The binder covered a face of strands and loops on the NF038129 family PEP-CTERM protein from Niveibacterium, where aromatic side chains lay among small, polar and charged ones. Every structure here was predicted, and every judgement of binding was drawn from those predictions, with nothing measured.

Target sequence: MNALTRSFVVAAMGFCLALPASAATYQVSVDTSSLSGSSGYLDFGFAGLADSPAATSFVHALSGGFALGAPLLDGAALVDPHGWRLGNDGAFNAVFQSWQFGSSLQFTVDFGGAWQTATNGSGNTFSLKLWDGGASSSQLTTDSAGDVLRFQLAPGGGVGVETFARDIAGAPSPVTVSAVPEPESCAMLLVGLVAILGTARRRRAIR

Starting minibinder, 80 residues: LSLSFHVSAQEKEPNTFLVKVMYAFDDTPIVFTTFIKGLKLGEERTADLEDGYSITVKITEKYDDGSVDMEVEVVKDDDQ

Predicted complex (target, then binder):
Amino acid sequence: MNALTRSFVVAAMGFCLALPASAATYQVSVDTSSLSGSSGYLDFGFAGLADSPAATSFVHALSGGFALGAPLLDGAALVDPHGWRLGNDGAFNAVFQSWQFGSSLQFTVDFGGAWQTATNGSGNTFSLKLWDGGASSSQLTTDSAGDVLRFQLAPGGGVGVETFARDIAGAPSPVTVSAVPEPESCAMLLVGLVAILGTARRRRAIR
Amino acid sequence: LSLSFHVSAQEKEPNTFLVKVMYAFDDTPIVFTTFIKGLKLGEERTADLEDGYSITVKITEKYDDGSVDMEVEVVKDDDQ
């Protein structure tokens, strides 16, 4: 159960030592098979409080379905050629995207900014919500706020991950999260770790 | 217990509003998001939050760029 998890921790730790500006990178996969063929919305949020240290999130490599038009942007949210960038200096920071669901939804998120070395202040929260086509219900979660996934960025560089059971009894979270090693010195190792992680994480819960 | 709220709304389609409520327990922000459909100017709508809190919103002004003014009330329901 945890032997392959030890391997991933070692790889992630090595990559953190190599990062000057981008501290934490995560690959996310969401099982959207029950939504496949339907349309709805992706809702990426990035929230901080007034005393939260500066932080950014960059969503990229989005796949497993396709966008139905341009995203709606709120707060410190930007479209760039390779994805969506959210800061924490707006009142609300979000990307809201009409989406045709496939069997899965995949993306990578990079977290950066001064929060990594901050000694005090409040946290920042990256969140994902999935909406039905009527935009009336969040999907695939029992979270009372409607999130399928939260990353909580603590001052000092800690990252907490929260996932939530589906609204079917006994059904686990549809979300799988893995840390991604930095590409330059470990690009081939990253490919190997993803293959091993995919095999090991069939049954994984967070420790 | 330290609790703070921040609320925003934007009209996305006629009479359809994307309403966001940011709240924090223990310095960890969480954003609740809801769509409110068919809400007329001056009409109230209530939504439940965590821990027995609820929020009531009323749109008091609409502007050409889709932004709105609203009145917000947050209450804790301790009744059993």

The first design made the substitution F35->V in the binder's third strand, where the phenylalanine had rested against target F96, W131 and A135. Modelled in complex with the target, the variant seemed no different as a binder. Valine reached only A135, suggesting that the ring's aromatic contacts were dispensable here. The starting sequence remained the working design.

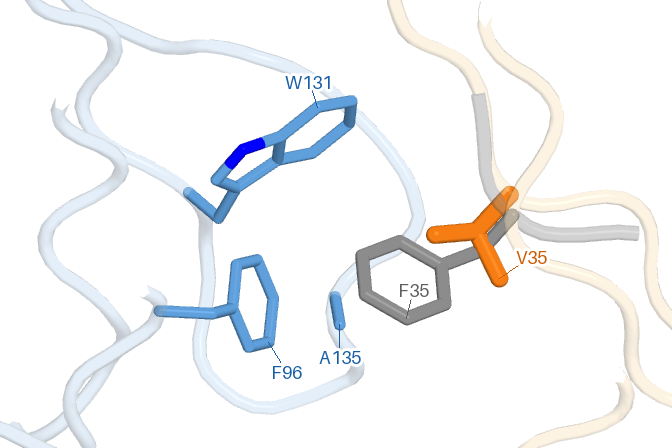
F35->V beside target F96, W131 and A135, with the old side chain gray, the new one orange and target residues blue. The close-ups each come from a single predicted structure, whose polar contacts are dashed; only those that persist from model to model count as bonds in the text.

The next design paired Q10->L, at a first-strand position without steady target contact, with F32->Q, whose third-strand ring had touched target A145. Predicted recognition of the target improved over the working design. L10 met target Y41 and F96, while Q32 kept A145. Binder S8 traded target F92 for a hydrogen bond to D74, and binder K12 left target L72. Burying leucine against aromatic rings may have helped, but neither substitution was tested alone. Both were carried forward.

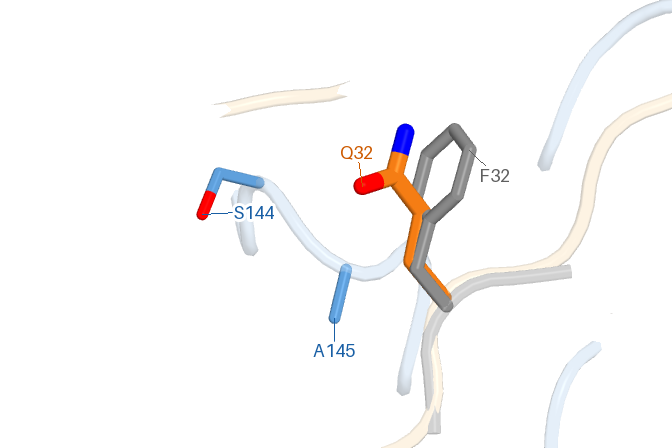
F32->Q beside target S144 and A145.

Q32->I then replaced the glutamine lying against target A145. With it, the binder's engagement was predicted to be preserved. Isoleucine touched the same alanine, so a more hydrophobic side chain apparently had little to gain there. Q32 stayed.

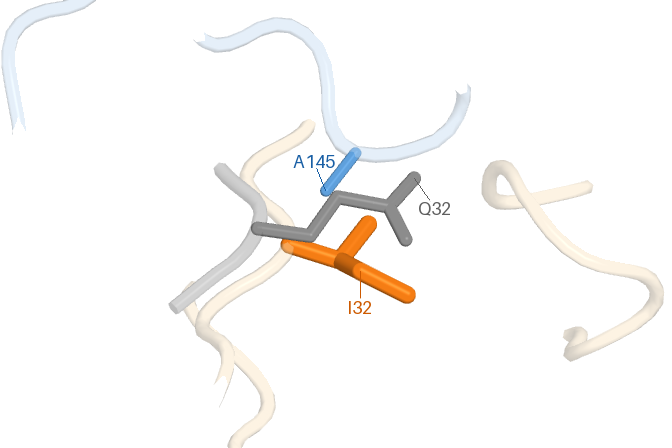
Q32->I beside target A145, with the old binder laid onto the new pose.

H6->N changed a first-strand histidine that touched target F92 and D74 and hydrogen-bonded to the latter. The substitution left the computed interaction essentially alone. Asparagine kept only F92, which suggested that this hydrogen bond could be spared, perhaps because binder S8 also bonded to target D74. H6 was retained.

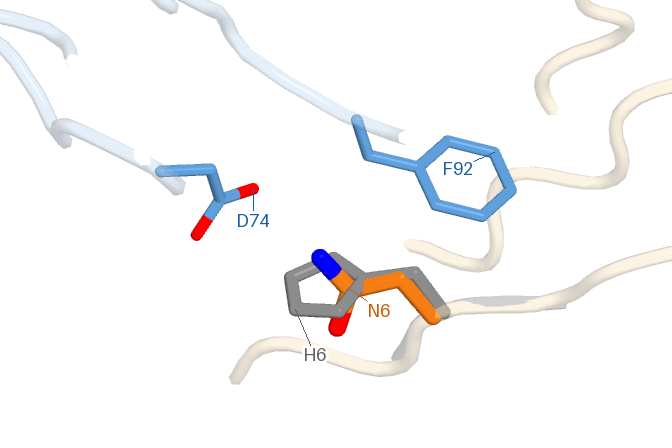
H6->N beside target D74 and F92.

S4->M and M22->W came together. The first-strand serine had touched target F92, and the second-strand methionine target L49, A91 and F92. In this variant, the modelled interaction was weakened. M4 still met F92 and W22 lay against target D74, F92 and A94, but the binder shifted. Despite new contacts with target T125 and S136, it lost the bond from S8 to target D74 and the contacts of L18 with target F96 and K20 with target F92. The bulky tryptophan may have displaced the strands, though its effect was not isolated. Neither substitution was kept.

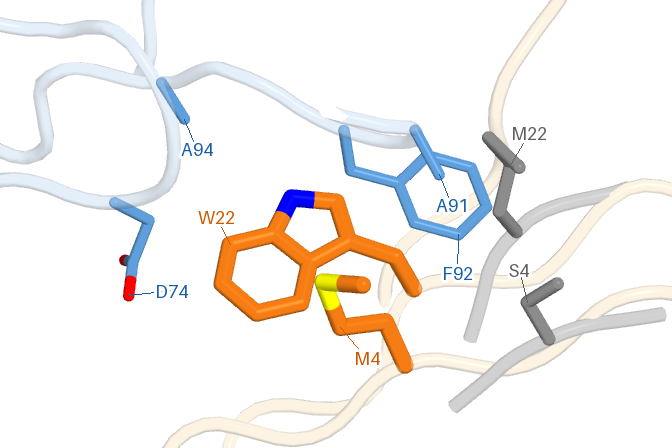
M22->W and S4->M beside target D74, A91, F92 and A94, with the old binder laid onto the new pose.

D27->A altered a loop residue that touched target S122 and shared a backbone hydrogen bond with target G123. In the modelled complex, the variant seemed to bind about as well as the working design. Alanine kept both contacts, which presumably needed no carboxylate, and binder E13 gained a hydrogen bond to target Y41. D27 stayed.

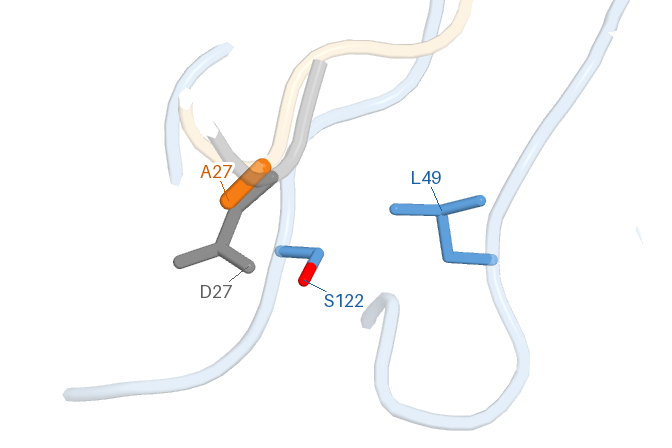
D27->A beside target L49 and S122.

P14->D replaced a loop proline that had no steady contact with the target. Predicted recognition was far better than in the working design. Aspartate made no steady contact either, but binder S8 gained target L72, and binder L18 gained target Y41 and A135. Meanwhile, binder K20 left target F92, and binder M22 and A24 left target L49. A more flexible loop may have let the strands settle differently, although the contacts alone did not explain so large a gain. D14 joined the working design.

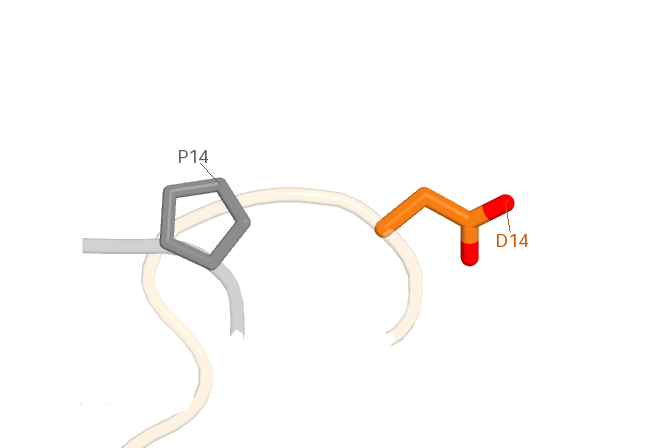
P14->D, with the old binder laid onto the new pose and no target residue near enough to draw.

F5->Y and Q32->E changed a first-strand ring that grazed target F92 and the glutamine beside target A145. With both in place, engagement was expected to hold level. The contacts stayed the same, so the added hydroxyl and charge apparently found no useful partner. Neither was adopted.

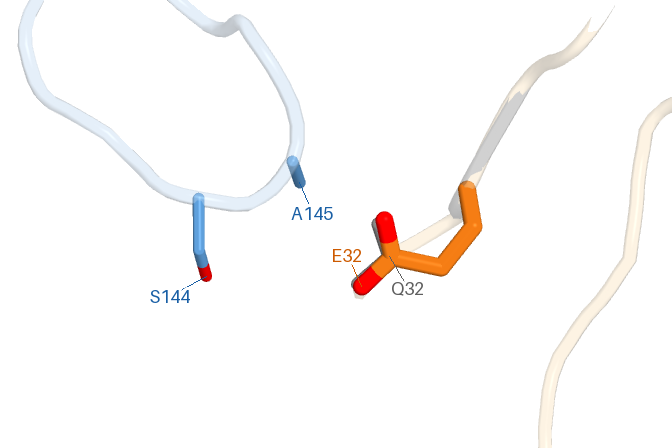
Q32->E beside target S144 and A145.

D26->N removed the charge from a loop residue that only brushed target L49. This made little difference to the predicted interaction. Asparagine brushed L49 just as lightly, probably too peripheral for charge to matter, and D26 remained.

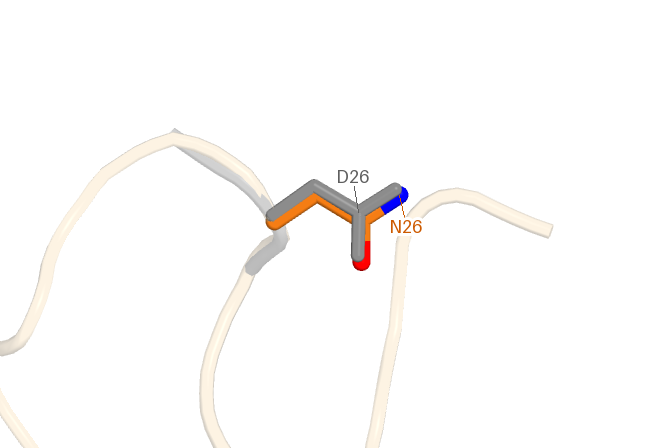
D26->N, with no target residue near enough to draw.

S4->N enlarged the serine resting on target F92. In this variant, the computed interaction was preserved. Asparagine met the same ring, suggesting room for a somewhat larger polar group but no reward for it. S4 stayed.

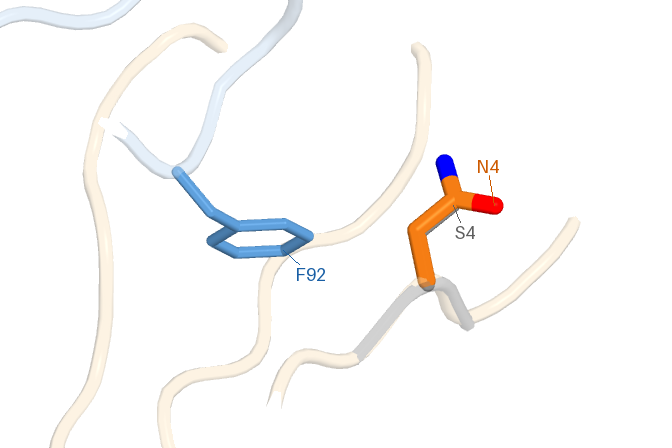
S4->N beside target F92.

T28->Q was combined with K37->I. The loop threonine had skimmed target L49, while the third-strand lysine had touched target A135 and hydrogen-bonded to S136. Modelled with the target, the variant seemed a far weaker binder. Q28 had no steady contact, and I37 lay against target W131 and A135 without the hydrogen bond. The binder shifted, gaining contacts at target A91 and F92 while its H6 lost target D74 and its S4 lost F92. Removing a polar anchor was a plausible cause, but the two substitutions were never separated. Both were discarded.

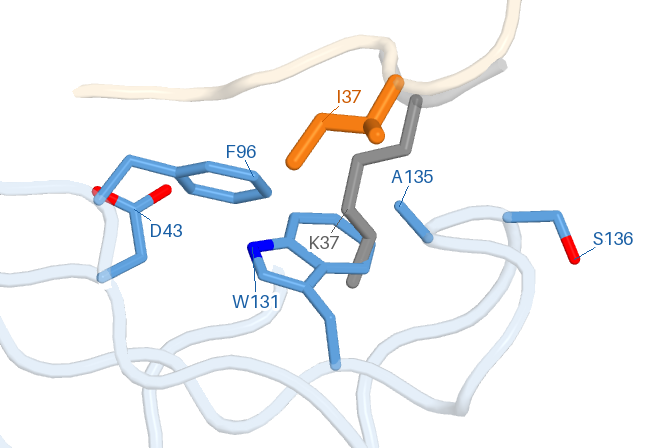
K37->I beside target D43, F96, W131, A135 and S136, with the old binder laid onto the new pose.

A24->F put a ring on a second-strand alanine that touched target F92. The binder's engagement was predicted to stay much the same. Phenylalanine also reached target L49 and A91, but binder P29, V31 and K37 lost their respective contacts with target T125, A91 and A135. Gains and losses may have cancelled, and A24 was retained.

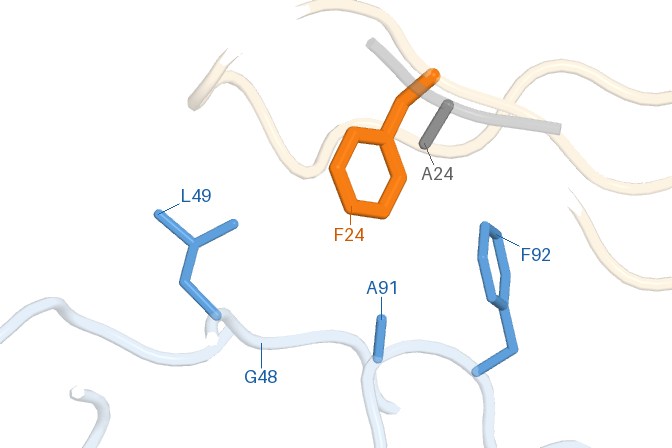
A24->F beside target G48, L49, A91 and F92.

S8->D came with V31->A. The serine had touched target L72 and hydrogen-bonded to D74, while the loop valine had met target A91 and F92 and bonded through its backbone to target K129. The pair left the modelled interaction largely alone. D8 lay against L72 and the like-charged D74, A31 kept only F92, and binder M22 lost target A94. These contacts did not explain the tolerance. Neither substitution was carried forward.

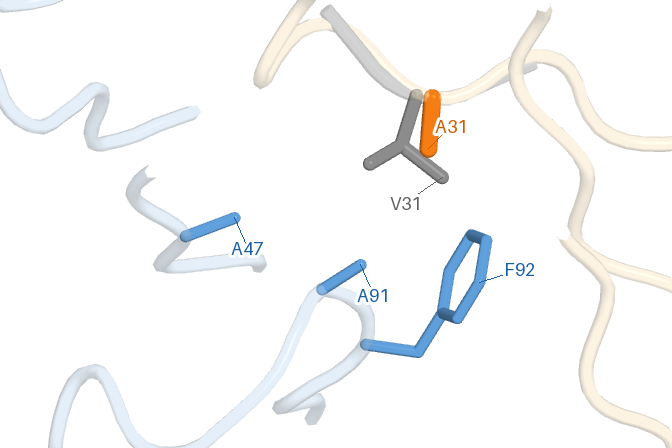
V31->A beside target A47, A91 and F92.

F5->L and I30->L replaced the ring grazing target F92 and a loop isoleucine lying against target R150. The predicted interaction was preserved in this variant. L5 remained marginal, and L30 touched target A145 as well as R150. Both positions stayed hydrophobic, which probably limited the effect. The working design was unchanged.

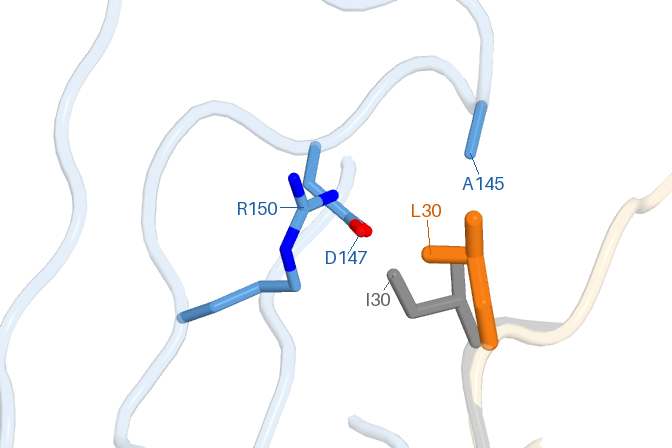
I30->L beside target A145, D147 and R150.

S4->Q and D26->E lengthened the serine on target F92 and the aspartate at the fringe of target L49. In the modelled complex, the variant appeared no different as a binder. Each new residue kept its predecessor's contact, so the extra reach seemed to find nothing. Neither was kept.

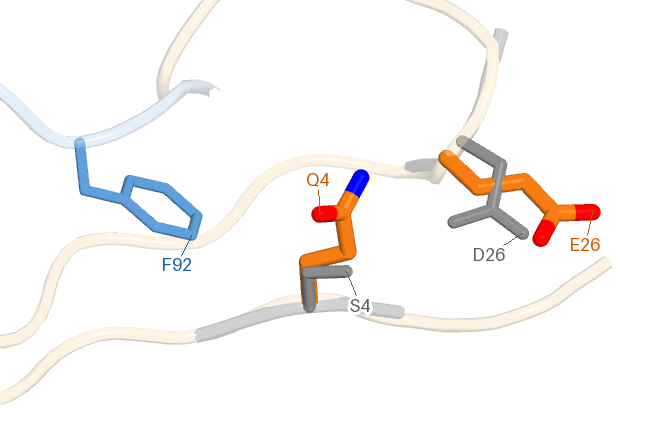
S4->Q and D26->E, shown with target F92.

The best design carried Q10->L, P14->D and F32->Q. It was predicted to bind far better than the start, with a confidently modelled interface.

Final sequence: LSLSFHVSALEKEDNTFLVKVMYAFDDTPIVQTTFIKGLKLGEERTADLEDGYSITVKITEKYDDGSVDMEVEVVKDDDQ

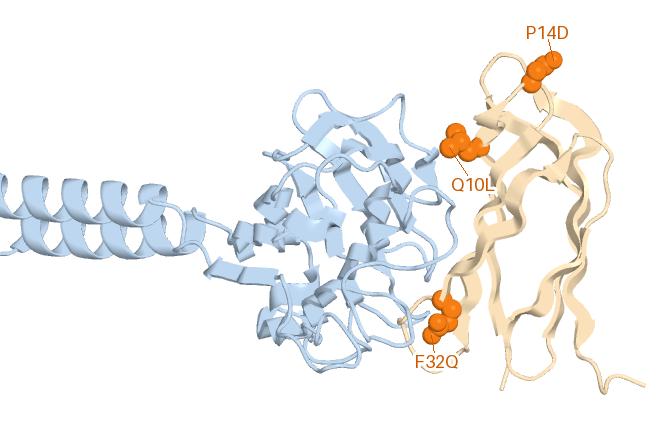
The whole final complex, with the target pale blue, the binder pale orange and the side chains that differ from the start as orange spheres.

The predictions favored a binder that covered the target's aromatic residues with nonpolar side chains: L18 on target Y41 and F96, and M22, A24 and V31 around target F92. Binder T33 and F35 covered target W131, though valine sufficed at 35, and binder P29 sat against target A47 to L49. Polar contacts completed the interface, with binder H6 and S8 bonding to target D74, K12 to target Y41 and K37 to target S136, and binder K20 forming a salt bridge with target D43.

The clearest preference was for aspartate over proline at binder position 14, outside the contact surface. Leucine at 10 with glutamine at 32 was also favored, although L10 was not among the final steady contacts and position 32 accepted isoleucine or glutamate too. Binder positions 4, 5, 6, 8, 24, 26, 27, 30 and 31 each tolerated some change without predicted gain. The combinations to avoid were methionine at 4 with tryptophan at 22 and, above all, glutamine at 28 with isoleucine at 37. Both shifted the modelled pose, so the predictions favored keeping a flexible methionine at 22 and a hydrogen-bonding lysine at 37.